Q: The target is a response regulator transcription factor from Bacteroidota.

Target sequence: MNSKYHLLIVDENPYVADILIQTLKADFHITVANTGHDAARLLIQGNRFDCVLTELNLSVFSGLELTKLIRMSKLIFQTPIIVLSNAPDSNTRIECLEQGVDSYISKPFNPLEVKAKIHAILRRTAPAKEESPEQKSSHLPSEDKPSWQPKSRILSMLLRGYLVAQSA

Starting binder: SLPREIGEAIRRIAEEARRKLGVGEGDVVLSEAFNDMEERARLVASSSPEEAEELAEEFDALLDDATAYSRLRQ

Predicted starting complex, target first:
């Protein structure tokens, strides 16, 4: 029975990741990405998370770029994002907030404070915006979603492209 | 069959998307995502129509996210 929210933690420092895992695993299902590329790969491959906790200073694909990726995605643009990073200058904090970061936590951090902030953000965004309780409770395809309408738009695009290629 | 047609369409569109997005051999993130999708598309012909439709939806999401990633890495 998976009733826990799912977190993505993105940090290249294994000690930080381990502290967060030990603090948060009782409350959350956790996936860790040790690089920005790994995080981007997870998201692009279709993995979905209820909240992303990310460092800014990632070696290949930064936490700011990861934030932009999430906010540009039609499916996951609303995902809560918390930055956990060394205390940068105020220009960097302003840019993070302008790009859609929901909260910023400076290192060094209190892990219990991080947990409390994650819970607070999920109370405001996931339960209120996510009317999915009815979808979860009736996730069988038998009742509450027309099984073909969202698929019919996508299927039309795919079939039209294929049929054009065959007829040409 | 519909699953076969969906699988063939995904593979064709994925090939075109790779060219448009500049997916090269050194792009581990996009290359792996498209490789996985193309493999699933190759196998989908033996799946139910419902599974094929789900794969098409996943492919549409992949195209959106790959486009965003490609812009950001520029």
């Amino acid at each position: 029975m998976n009733s826990k929210y799912h977190l993505l933690i993105v940090d290249e420092n294994p000690y930080v990741a381990d502290i967060l895992i030990q603090t948060l695993k009782a409350d959350f299902h956790i996936t860790v990405a040790n690089t920005g590329h790994d995080a981007a790969r997870l998201l692009i491959q279709g993995n979905r998370f209820d909240c992303v906790l990310t460092e800014l200073n990632l070696s290949v694909f930064s936490g700011l770029e990861l934030t932009k990726l999430i906010r540009m995605s039609k499916l996951i643009f609303q995902t809560p994002i918390i930055v956990l990073s060394n205390a940068p200058d105020s220009n960097t904090r302003i840019e993070c907030l302008e790009q859609g970061v929901d909260s910023y936590i400076s290192k060094p951090f209190n892990p219990l404070e991080v947990k409390a902030k994650i819970h607070a953000i999920l109370r405001r965004t996931a339960p209120a915006k996510e009317e999915s309780p009815e979808q979860k409770s009736s996730h069988l395809p038998s009742e509450d979603k027309p099984s073909w309408q969202p698929k019919s738009r996508i299927l039309s695009m795919l079939l039209r492209g294929y049929l054009v290629a065959q007829s040409a | 069959s519909l699953p076969r047609e969906i699988g063939e369409a995904i593979r064709r569109i994925a090939e075109e998307a790779r060219r448009k997005l500049g997916v090269g051999e050194g792009d581990v993130v996009l290359s792996e995502a498209f490789n996985d999708m193309e493999e699933r598309a190759r196998l989908v012909a033996s799946s139910s129509p419902e599974e094929a439709e789900e794969l098409a939806e996943e492919f549409d999401a992949l195209l959106d996210d790959a486009t965003a990633y490609s812009r950001l890495r520029q």

A: All structures and outcomes here are computed predictions, not measurements.

Q: Binder D65 rests against target I44 and hydrogen-bonds to S73. What does D65N do?

A: The variant is predicted to bind more tightly and becomes the working design. N65 keeps both contacts and adds a hydrogen bond to the target's L43 backbone, while binder L62 reaches target I44. The likely advantage is that asparagine can donate a hydrogen bond, which charged aspartate cannot.

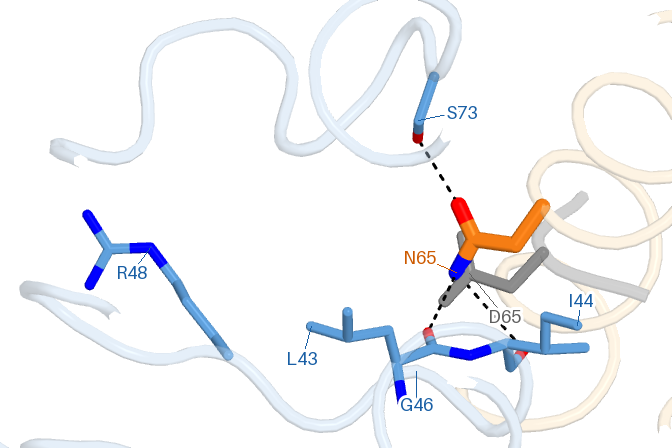
D65N, old side chain gray and new orange, with target residues including L43, I44 and S73 in blue. In every panel, a dashed line is a polar contact in that particular model; a bond that most other predictions lack is treated as absent in the text.

Q: What about R11L with E58Q? Binder R11 has no lasting target contact, and E58 grazes target Q45.

A: Predicted affinity increases, so both are kept. L11 makes no persistent contact either, and Q58 brushes target Q45 and G46. These contacts don't explain the gain, and neither mutation can be credited alone.

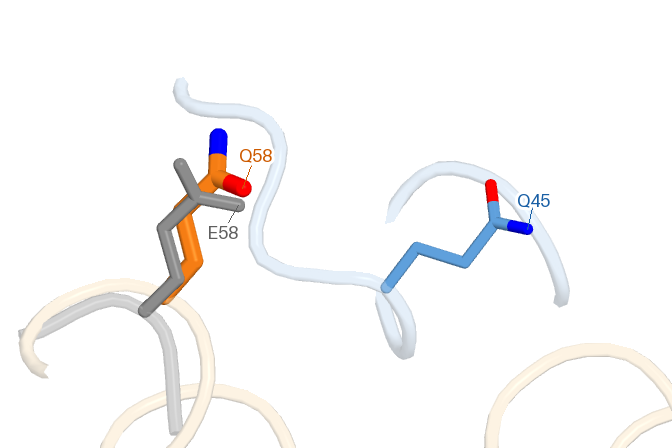
E58Q beside target Q45.

Q: Binder D60 lies against target R153, hydrogen-bonding to its backbone and to S152. How does D60I fare?

A: Predicted binding is weaker, and D60 stays. Isoleucine only skims target I154, M157 and L158, and other binder contacts with L155 and L158 disappear. Losing the side chain's hydrogen bonds is the probable cost.

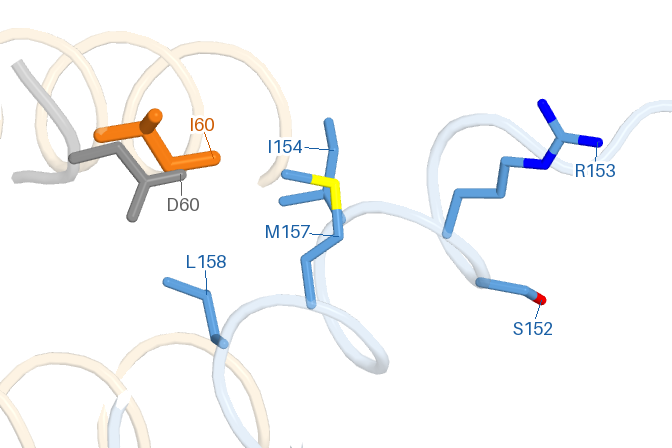
D60I with target S152, R153, I154, M157 and L158.

Q: And D36Q with Y69K? Binder D36 grazes target Q45, while Y69 sits against target I44, F61 and L69.

A: The predicted effect is strongly negative, and the pair is dropped. The binder cannot be placed reliably, so its contacts are unknown. Lysine's charge may suit that hydrophobic patch poorly, though D36Q could contribute.

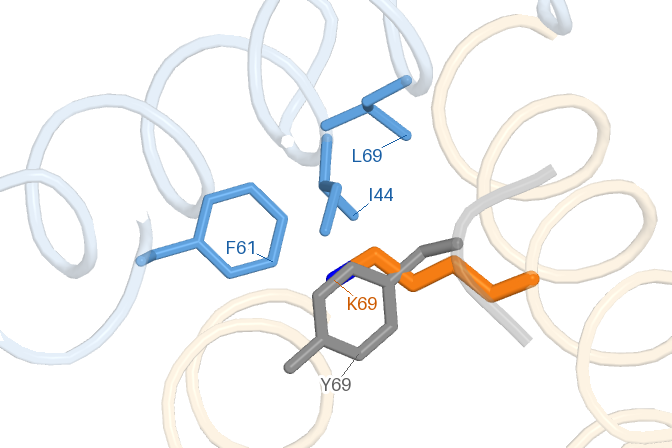
Y69K laid onto the earlier design's pose, near target I44, F61 and L69.

Q: Binder E53 touches target L155, and D64 contacts target S73, K74 and L75, hydrogen-bonding to the latter two's backbones. What follows from E53Y and D64Y?

A: Predicted affinity decreases sharply, so neither is kept. Y53 hardly reaches L155, and Y64 leans on K74 and L75 without hydrogen bonds. That stretch of backbone may prefer a carboxylate, but either mutation could be responsible.

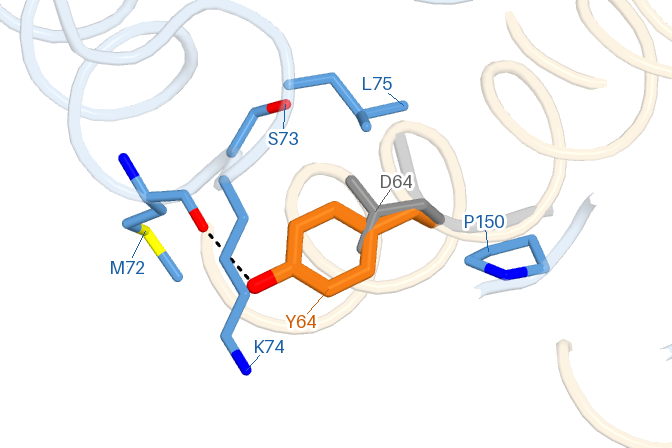
D64Y near target S73, K74 and L75.

Q: What of F59A with A61V? Binder F59 rests on target I154, and A61 lightly touches target I44, G46 and L75.

A: This variant is predicted to bind more weakly and is set aside. V61 settles against L75, but A59 scarcely reaches I154. Losing the aromatic ring plausibly outweighs any benefit from valine, though their effects aren't separated.

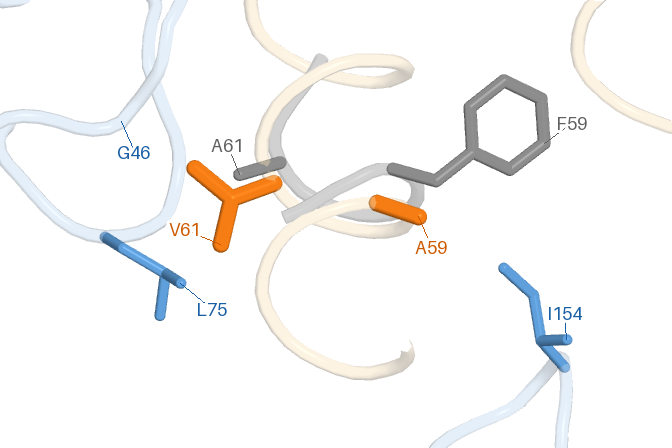
A61V and F59A with target G46, L75 and I154.

Q: How do D60Q and A68M do together? Binder D60 hydrogen-bonds to target S152 and R153, and A68 sits against target M72 and S73.

A: Predicted binding is much weaker, and both are discarded. Q60 has no stable contact, M68 finds no new partner, and the binder shifts. The lost D60 bonds may again matter, as might methionine's bulk.

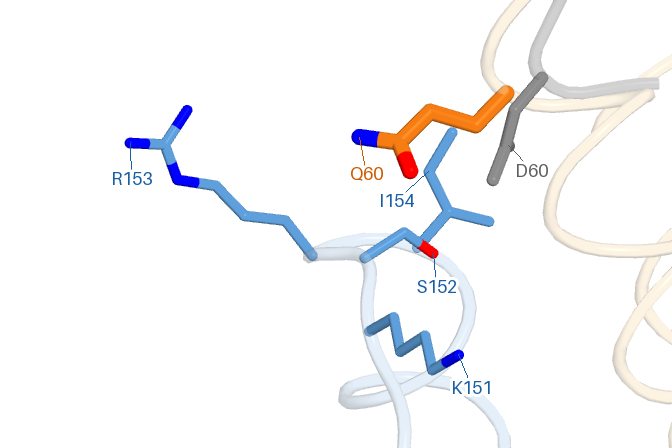
D60Q beside target K151 through I154.

Q: Binder V29 contacts target H37, A40 and R41, A33 grazes target I44 and Q45, and D64 holds the target's K74 and L75 backbones. What happens with V29I, A33V and D64E?

A: Predicted affinity increases greatly, and all three enter the working design. I29 keeps the same partners, and V33 nestles against target R41, I44 and Q45. E64 still touches K74 and L75 but hydrogen-bonds only to K74. Fuller hydrophobic packing or glutamate's longer reach may help, but this variant cannot tell them apart.

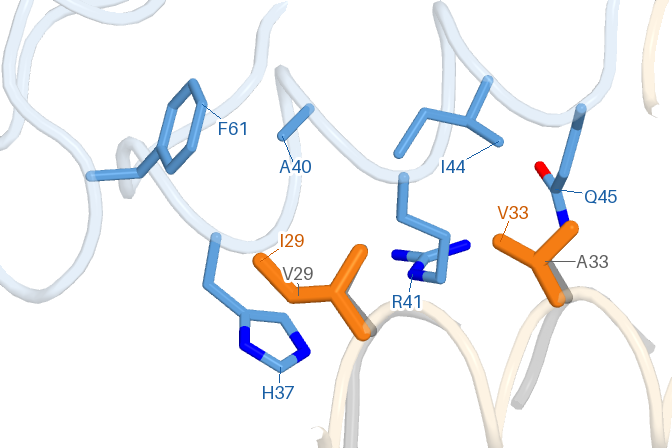
V29I and A33V with target H37, A40, R41, I44 and Q45.

Q: And A9W with E57D? Binder A9 skims target I154 and L158, while E57 lies against target K151.

A: The predicted effect is negative, leaving the working design unchanged. W9 rests on L158, but binder E5 loses that contact, and D57 has no steady partner. Aspartate may be too short, or tryptophan may crowd its neighbor.

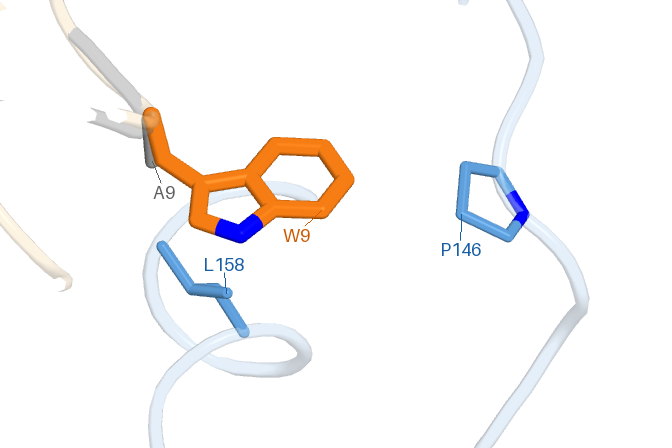
A9W near target P146 and L158, with the old binder laid onto the new pose.

Q: Binder L30 touches target I44. What does L30F change?

A: Predicted affinity is about the same, and L30 stays. F30 makes no lasting contact, and binder I29 loses target R41, suggesting that these particular contacts contribute little.

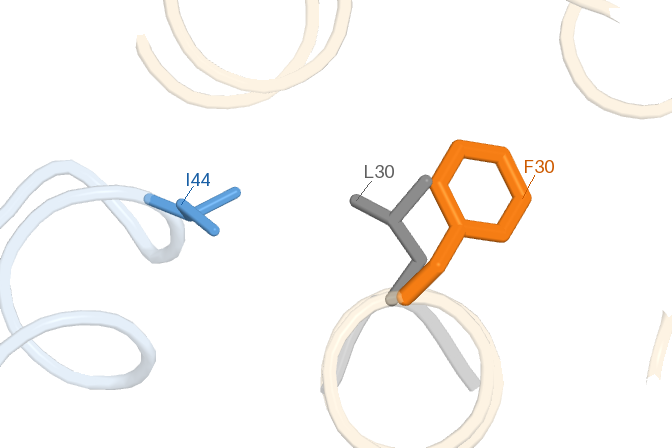
L30F beside target I44.

Q: What about Y69L, where the binder's tyrosine now covers target I44 and F61?

A: The predicted effect is neutral, so Y69 remains. Leucine covers both residues, and binder I29 takes over from L72 in touching F61. A hydrophobic side chain seems sufficient here, even without a ring or hydroxyl.

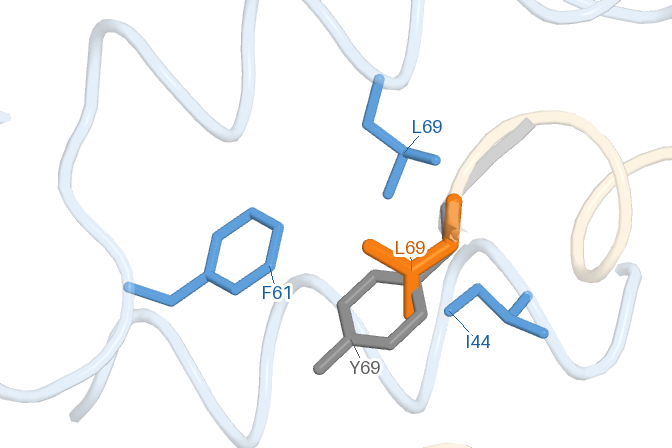
Y69L with target I44, F61 and L69.

Q: Binder I6 touches target L155, I10 touches target I154, and E32 hydrogen-bonds to target H37 and forms a salt bridge with R41. How do I6F, I10M and E32N fare?

A: The variant is predicted to bind far more weakly and is dropped. The binder shifts, with F6 against target W148, L155, L158 and L159, M10 making only glancing contacts, and N32 disengaged. The lost salt bridge or the repacking around phenylalanine could be to blame.

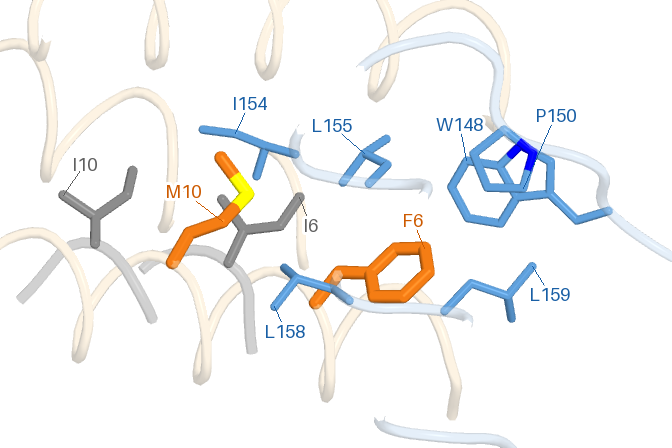
I6F and I10M among target W148, I154, L155, L158 and L159.

Q: And A56T with D60E? Binder A56 sits on target I154, and D60 holds the target's R153 backbone.

A: Predicted affinity decreases steeply, and neither carries forward. T56 moves to target L155, while E60 trades R153 for a hydrogen bond to target S152 and contact with I154. Both side chains grow, so either may disturb a close fit.

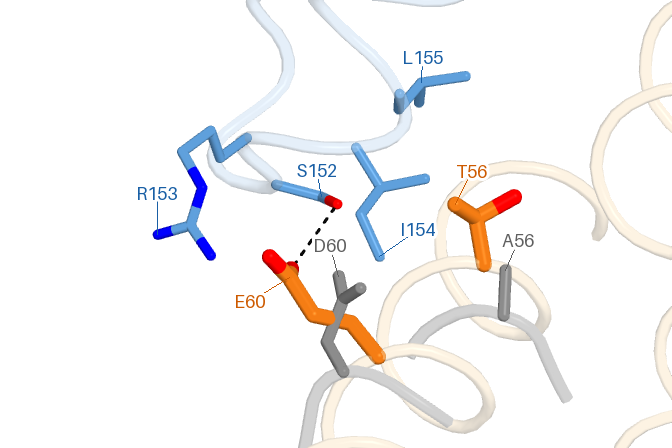
D60E and A56T beside target S152 through L155.

Q: Binder V33 contacts target R41, I44 and Q45. What does reverting it, V33A, do?

A: Predicted binding is essentially unchanged, and V33 is retained. Alanine keeps only I44, which binder L62 also reaches. The earlier triple mutation's gain therefore probably owes more to V29I, D64E or both.

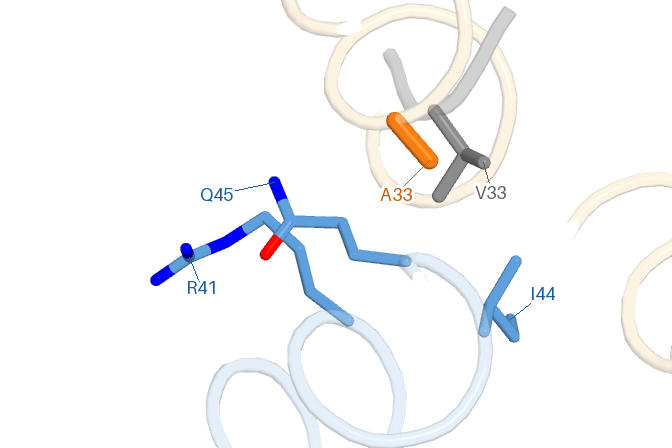
V33A with target R41, I44 and Q45.

Q: What about I29V with N65D? Binder I29 contacts target H37, A40 and R41, and N65 engages target L43, I44 and S73.

A: Predicted binding is weaker, so the working design stands. V29 loses A40, and D65 loses the L43 backbone bond. That fits the benefit of D65N alone, though position 29's share is unresolved.

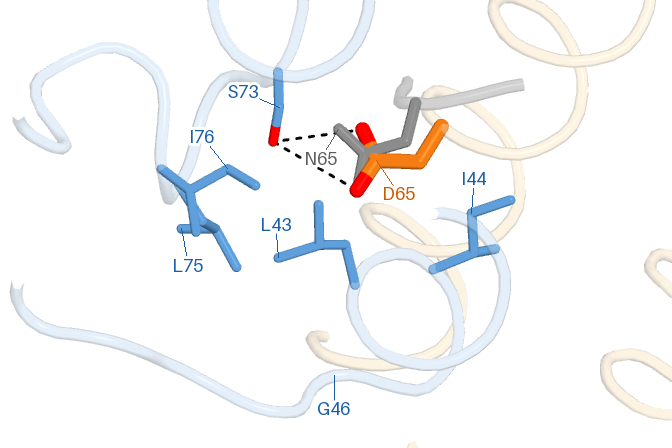
N65D near target L43, I44 and S73.

Q: Binder A56 rests on target I154. How does A56V turn out?

A: Predicted affinity decreases, and alanine stays. V56 has no steady contact, and binder E5, E57 and F59 lose target L158, K151 and I154, respectively. A branched side chain probably doesn't fit, consistent with the A56T variant.

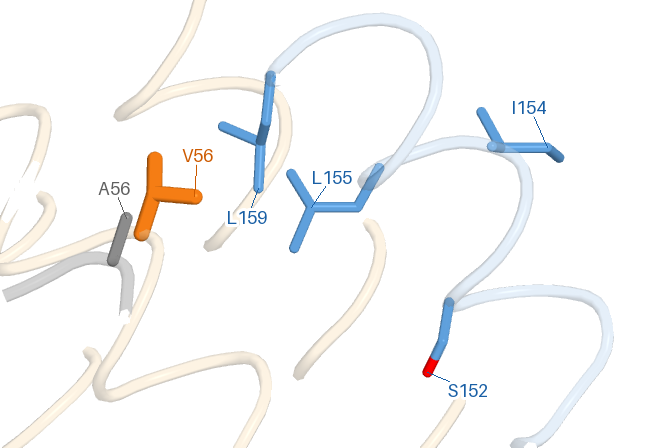
A56V with target S152, I154, L155 and L159.

Q: Which design is best overall?

A: The working design carrying R11L, V29I, A33V, E58Q, D64E and D65N. It is predicted to bind far more tightly than the start, with a confidently modelled interface.

Final sequence: SLPREIGEAILRIAEEARRKLGVGEGDVILSEVFNDMEERARLVASSSPEEAEELAEQFDALLENATAYSRLRQ

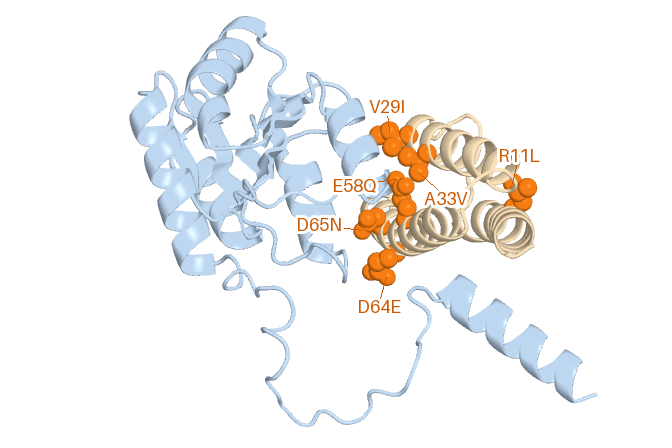
The final complex, target pale blue and binder pale orange, with side chains that differ from the start as orange spheres.

Q: What does this target want from a binder?

A: The predictions favor hydrophobic packing flanked by well-fitted polar groups. Binder I29, Y69 and L72 cover the target surface around A40, I44, F61 and M72, while binder I6, I10, A56 and F59 meet target I154 and L155. For hydrogen bonds to the target's backbone, they favor asparagine at binder position 65, aspartate at 60 and probably a carboxylate at 64. Binder E32's salt bridge to target R41 also looks worth keeping.

Binder positions 30, 33 and 69 tolerate some hydrophobic swaps. The predictions argue against replacing D60 or enlarging A56 and, less certainly because other mutations came along, against lysine at 69, tyrosine at 64 or removing the ring at 59.